Mutating a minibinder against glycine cleavage system H protein

Target, glycine cleavage system H protein from Tuberaceae: MASLLRSMLTRPVFKPTCAARAVVYRRNFTAGNYFLSKKYTEDHEWVLLSDPSKNIATIGITEYAQNALGEVVFVDLPEAETEFETGDVIGAVESVKSASDILSPVSGKVVESNQELSGTPKLINKSAEDDGWICKMEVNDPTQIETLMSKDAYDAYVKGGDH

Starting minibinder, 87 residues: SEEERRELFRILIEAFNEMVAEIAKRDLPPEISLEIAKEIRELFSEVLKERGMEEEKELFDRIFDRLERKIERRMEKRRREEEEEEQ

Here is the predicted structure of the unmutated complex.
Amino acid sequence: MASLLRSMLTRPVFKPTCAARAVVYRRNFTAGNYFLSKKYTEDHEWVLLSDPSKNIATIGITEYAQNALGEVVFVDLPEAETEFETGDVIGAVESVKSASDILSPVSGKVVESNQELSGTPKLINKSAEDDGWICKMEVNDPTQIETLMSKDAYDAYVKGGDH
Amino acid sequence: SEEERRELFRILIEAFNEMVAEIAKRDLPPEISLEIAKEIRELFSEVLKERGMEEEKELFDRIFDRLERKIERRMEKRRREEEEEEQ
């Protein structure tokens, strides 16, 4: 990221205009995720059906969870091709302060884990709900995701003191 | 000193994460990976004990436990796959 940014800044034509910003915005808008929203569990995981055509969901921990954990020092990631049922422990996040198991919000099979977390676990603290995703799973029944909490329901849950 | 302990802790965390990344990158046999993890765990334990860093030692014991269990699960998965091929 940093070296790519420096390369862009040192090029003589890099100075975004309104037209250049519109082109970048349009490419981002057509990424295919604009109708999907994250769903949340009471155990502080989030799920996003990131590739509905293949029933692939991306899973991570919430911003609330990373804040409660503090500085993350190790992430135990699930192995690819491992099958899990809803509620199974798929991994864990270890911080200086504490540890938290990651529970599968859905039933399915792991397609890929975020290997960047193996070398840079602090990515969880910087971007828990974006770049700090844990794994991607092929979900057995994607309608299962629809039963989980919306963002607003989750925010009310954590604010209501029901821990 | 407290600053020296914080710097040592940071160095050990960096070394641990480099070890995890290297094990994954080289695709070492899981038996070798487990041996490496156990040897490095012993070294970390001695350094932390010598300096009275008990809380840090407890943290490293937990994350080494998790790493070792992960490697052992890989060994178990490979054993099951070999059994299936023999049938």

The target site combines hydrophobic V73, F74, V96 and P121 with acidic E71, D76 and E94. The binder faces it with helices 1 and 3. Each round mutates the parent sequence, the best binder so far, and residues belong to the binder unless marked as the target's. All binding effects are estimated from computed structures, and none has been tested experimentally.

1. What does L59->F/R62->Q/I63->E do in helix 3? Prediction: The modelled interaction gets much weaker, so the parent sequence stays. Originally, L59 touches target V73, R62 forms a salt bridge with target E94, and I63 meets target F74 and E94. The variant cannot be placed reliably. Removing a positive charge and adding a negative one beside a glutamate may create repulsion.

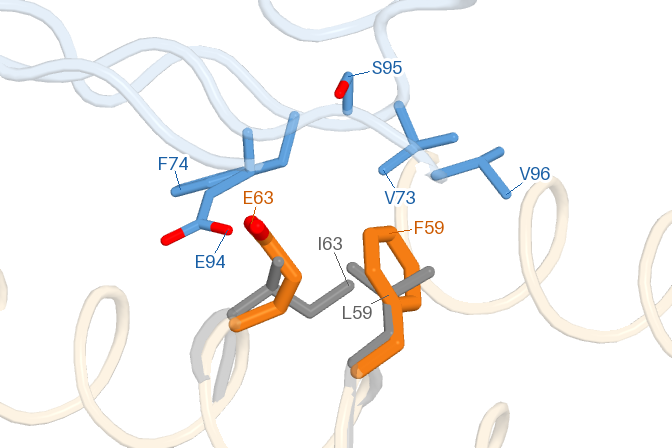
L59->F/I63->E overlaid on the parent pose near target V73, F74 and E94, with old side chains gray, new ones orange and target residues blue. Here and below, any dashes link polar atoms that lie close in one sampled model; the text follows the consensus of the predictions, so the two can differ.

2. How does F16->N/V20->Y/L59->Y fare? Prediction: The effect is strongly negative, and the set is dropped. In helix 1, F16 rests against target F74 while V20 grazes target F74 and S118; L59 meets target V73. No dependable pose emerges, perhaps because asparagine gives up aromatic packing and the tyrosines crowd the interface.

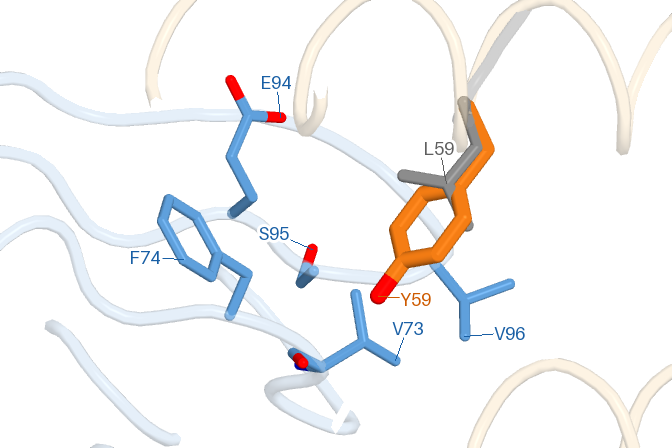
L59->Y overlaid on the parent pose near target V73 and V96.

3. What happens with N17->L in helix 1? Prediction: It is expected to reduce affinity and is not kept. N17 hydrogen-bonds to the backbone of target V73 and touches target P121. Leucine's side chain cannot make that bond, which may explain the variant's uncertain placement in this background.

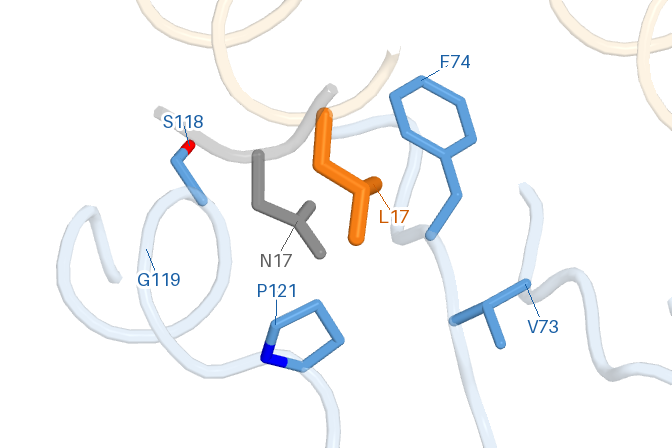
N17->L beside target V73 and P121.

4. What follows from I13->T in helix 1? Prediction: The modelled interaction gets much stronger, and this becomes the parent sequence. Isoleucine presses against target V73, whereas the smaller threonine only brushes it. Meanwhile N17 gains contact with target G119, and R26 and K70 form salt bridges with target E79. Less bulk may let the binder settle into these contacts.

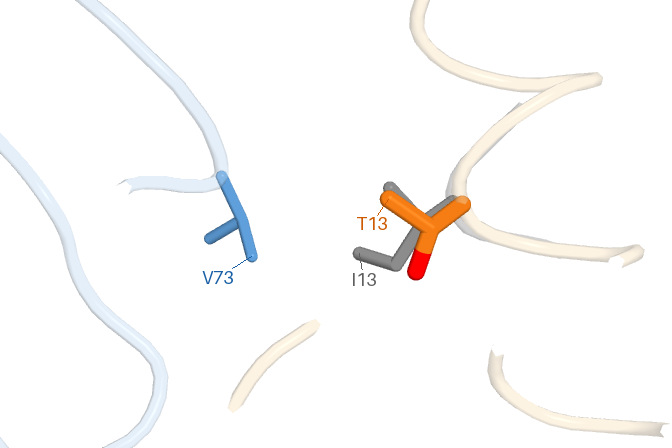
I13->T beside target V73.

5. What does N17->L do with T13 present? Prediction: The effect is strongly negative, so N17 stays. Asparagine now lies against target G119 and P121, while the leucine variant has no reliable pose. A compact polar side chain seems to suit this arrangement.

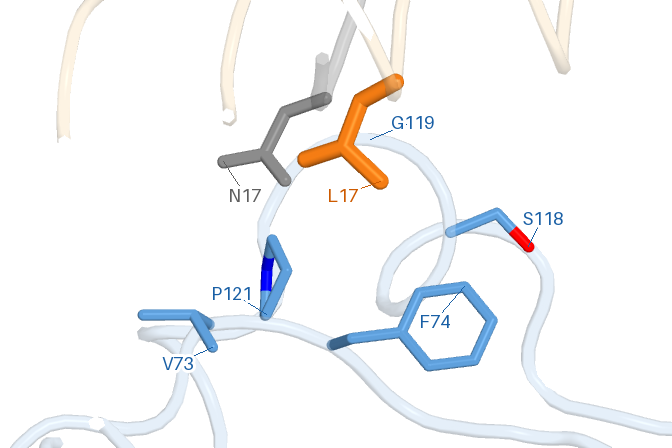
N17->L beside target G119 and P121.

6. How does F16->I/R66->H/K70->M compare? Prediction: It is expected to reduce affinity sharply and is discarded. In the parent sequence, F16 touches target F74, R66 pairs with target D76, E94 and D101, and K70 with target D76 and E79. The variant's placement is unresolved. Stripping positive charge from helix 3 opposite these acids is a plausible cause, though losing the phenyl ring may contribute.

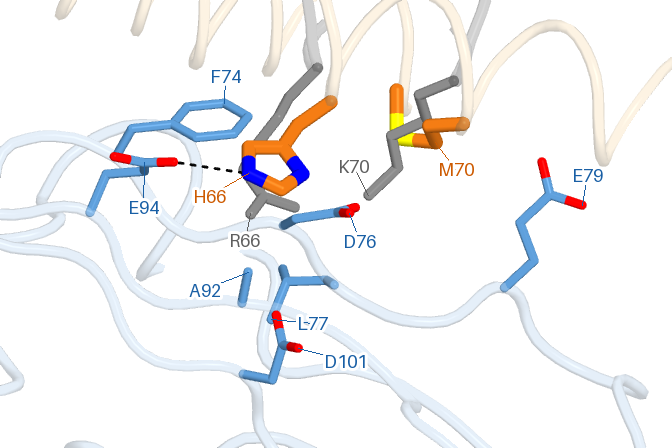
R66->H/K70->M near target D76, E79, E94 and D101.

7. What about R26->F, in a binder loop? Prediction: The modelled interaction gets much weaker, and R26 is retained. Its salt bridge to target E79 disappears, and phenylalanine finds no lasting contact. T13 gains packing against target V73, apparently too little to replace the charge pair.

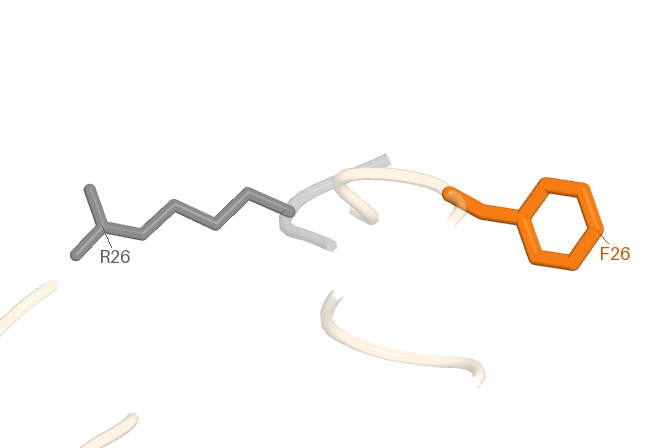
R26->F with the old binder overlaid on the new pose and no target residue close enough to draw.

8. What comes of F16->M/L59->R/I63->F? Prediction: A large negative effect leaves the parent sequence unchanged. F16 and I63 contact target F74, and L59 contacts target V73, but the variant cannot be positioned with confidence. Charge at 59, bulk at 63 or a missing ring at 16 could each disturb this hydrophobic fit.

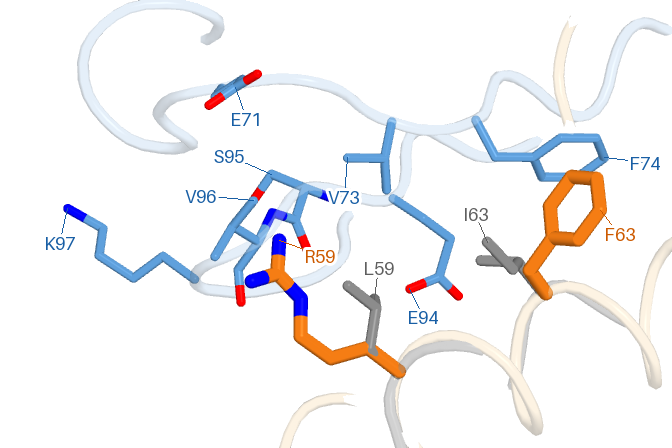
L59->R/I63->F overlaid on the parent pose near target V73, F74 and E94.

9. What does the charge reversal K70->E do? Prediction: It is expected to reduce affinity greatly and is not carried forward. K70 forms salt bridges with target D76 and E79 and hydrogen-bonds to the backbone of target L77. Glutamate would probably repel those acids, consistent with the lack of a dependable pose.

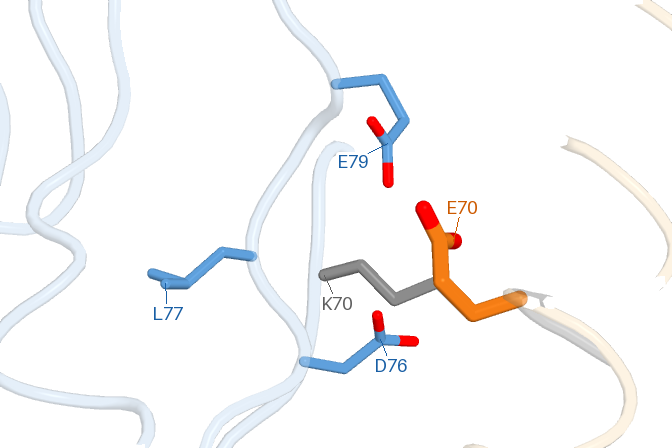
K70->E overlaid on the parent pose near target D76, L77 and E79.

10. How does N17->I fare? Prediction: The modelled interaction gets much weaker, so the mutation is dropped. N17 sits against target G119 and P121, and the isoleucine variant has no clear placement. As with leucine, a branched hydrophobic group appears to fit poorly in the current geometry.

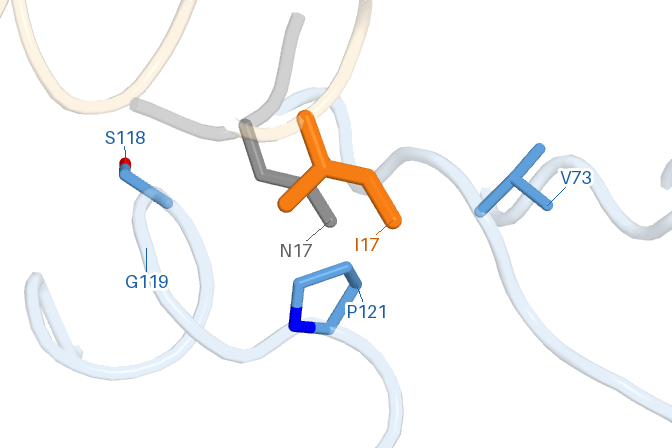
N17->I beside target G119 and P121.

11. What is the effect of E18->M/E35->R/I63->V? Prediction: It is positive, and all three mutations enter the parent sequence. V63 preserves isoleucine's contacts with target F74 and E94 using less bulk. Positions 18 in helix 1 and 35 in helix 2 make no sustained target contact before or after. The contacts do not explain the gain, although shedding negative charge might help near an acidic site.

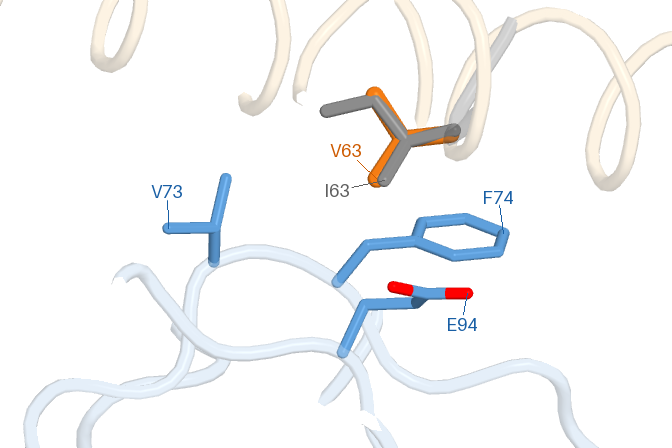
I63->V beside target V73, F74 and E94.

12. What happens with V20->A/L59->R/R74->Y? Prediction: The set is expected to reduce affinity sharply and is discarded. V20 now meets target F74 and S118, L59 touches target V96, and R74 pairs with target E79. The variant's pose is uncertain. Reduced packing, a charge beside valine and a forfeited salt bridge are all possible causes.

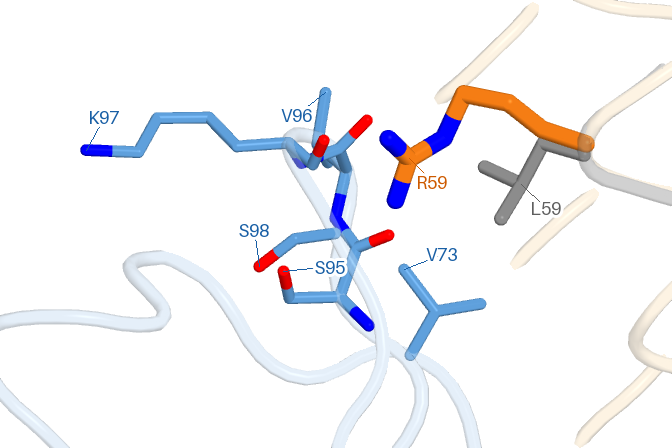
L59->R overlaid on the parent pose near target V73, V96 and K97.

13. How does E50->R/L59->G/R66->K compare? Prediction: The modelled interaction gets stronger, giving a new parent sequence. G59 only grazes target V96, where leucine packed. K66 keeps contact with target F74 and the salt bridge to target E94, but gives up target D76, A92 and D101. Position 50 in helix 2 has no lasting contact either way. The binder shifts: F9 reaches target K97, F16 moves from target F74 to V73, and N17 leaves target G119 and P121 to hydrogen-bond with target E71. Smaller side chains may permit this repositioning, but no single mutation can be credited.

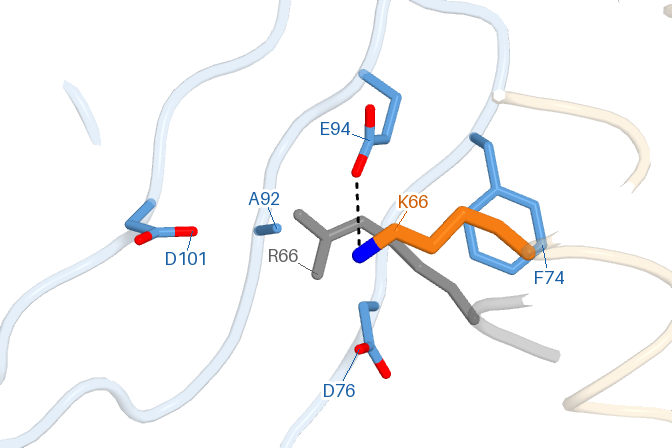
R66->K near target F74, D76 and E94.

14. What does L8->V/N17->L/I36->R do? Prediction: It is expected to enhance affinity and is carried forward. L17 trades the hydrogen bond to target E71 for packing against target V73, P121 and K122. Positions 8 and 36 remain without steady target partners. The shift in round 13 may have made room for the leucine disfavored in rounds 3 and 5, though the accompanying mutations could also matter.

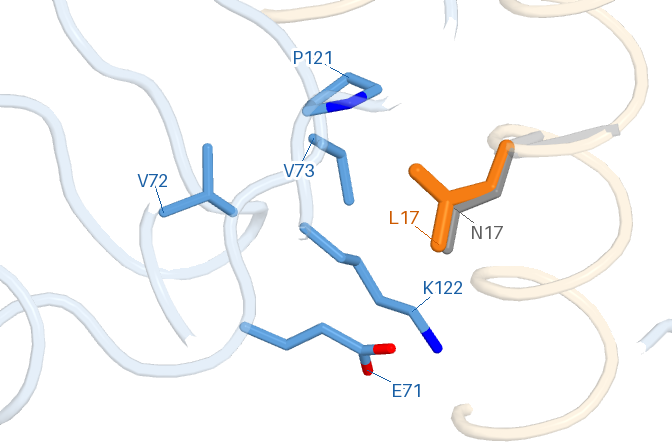
N17->L near target E71, V73, P121 and K122, with the old binder overlaid on the new pose.

15. What follows from I11->V/A15->G/R62->G? Prediction: The effect is strongly negative, and the parent sequence stands. R62 pairs with target E94 and hydrogen-bonds to the backbone of target S95 and V96, while I11 and A15 lack persistent target contacts. No reliable pose is found. Glycine cannot supply arginine's bonds and may also loosen both helices.

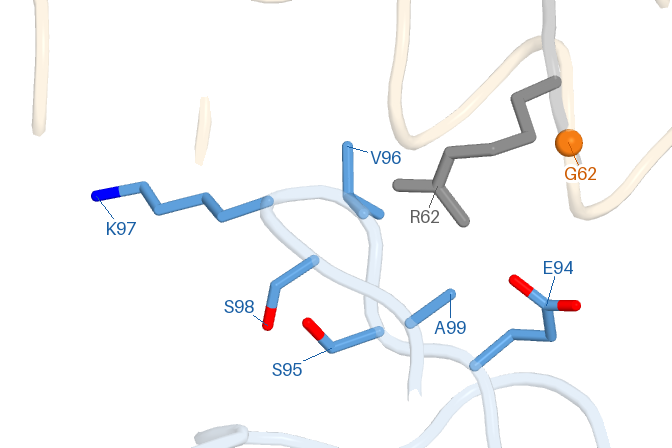
R62->G overlaid on the parent pose near target E94, S95 and V96.

16. What about E7->Q/L12->I/E14->W in helix 1? Prediction: The modelled interaction gets much weaker, so the set is dropped. None of these positions steadily touches the target before or after, yet the binder moves and F9 loses target K97. The effect seems indirect, and the contacts leave its cause unclear.

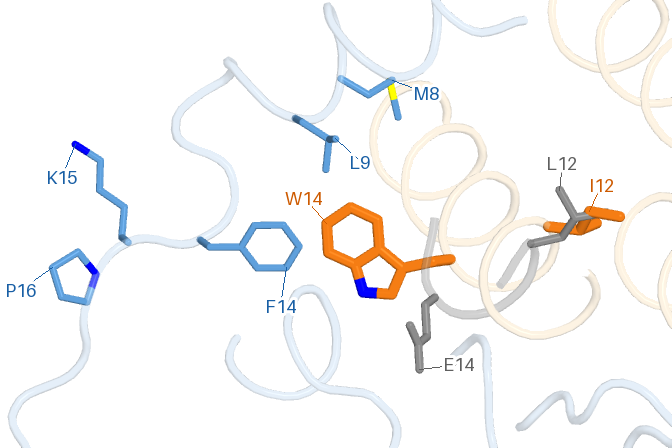
L12->I/E14->W with target M8, L9, F14, K15 and P16.

17. How does F16->K/A24->Q/F44->R fare? Prediction: It is expected to reduce affinity greatly and is not kept. F16 lies against target V73 and A24 against target S118, while F44 in helix 2 has no stable target partner. The variant cannot be placed confidently. Lysine may bring charge into a hydrophobic contact, glutamine may crowd its neighbor, and arginine may disturb the binder's own fold.

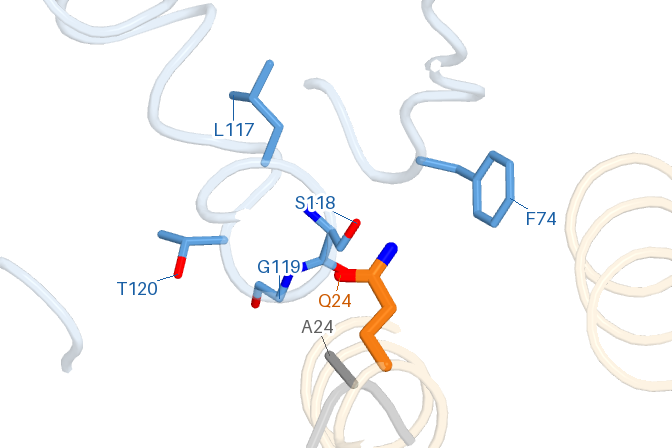
A24->Q overlaid on the parent pose near target S118 and G119.

The best design comes from round 14, with a modelled interaction much stronger than at the start and a confidently predicted interface. It carries L8->V/I13->T/N17->L/E18->M/E35->R/I36->R/E50->R/L59->G/I63->V/R66->K.

Final sequence: SEEERREVFRILTEAFLMMVAEIAKRDLPPEISLRRAKEIRELFSEVLKRRGMEEEKEGFDRVFDKLERKIERRMEKRRREEEEEEQ

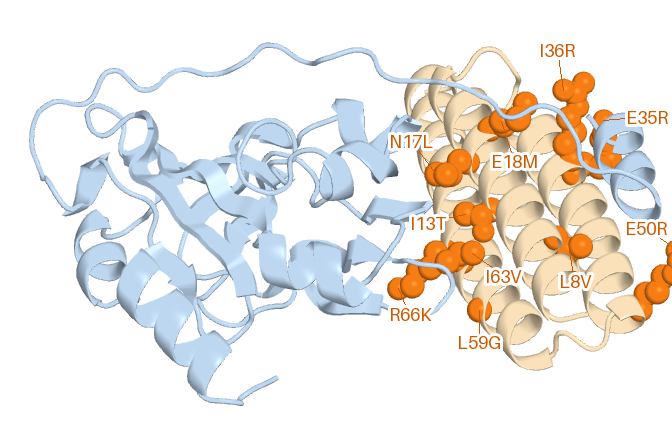
The final complex, with the target pale blue, the binder pale orange and side chains that differ from the start as orange spheres.

For this target, the predictions favor a hydrophobic center bordered by positive charge. F16, L17 and V63 cover target V73, L67 meets target F74, and F9 and F60 meet target V96. Compact V20 lies against target G119 and P121, and A24 against target S118. R62 and K66 pair with target E94, and R73 with target D76. K70 ends up against target F74, although it and R26 reach target acids in an earlier pose, where replacing either alone is strongly disfavored.

Modest bulk is favored at 13, where threonine is the only individually isolated gain, and possibly at 59 and 63. Position 17 appears to depend on context, with asparagine preferred in the earlier poses and leucine accommodated after the shift. The predictions argue against acids facing the target's acidic patch. Less certainly, because these mutations come in groups, they also argue against replacing F16 or R62, putting aromatics or arginine at 59, and enlarging 63.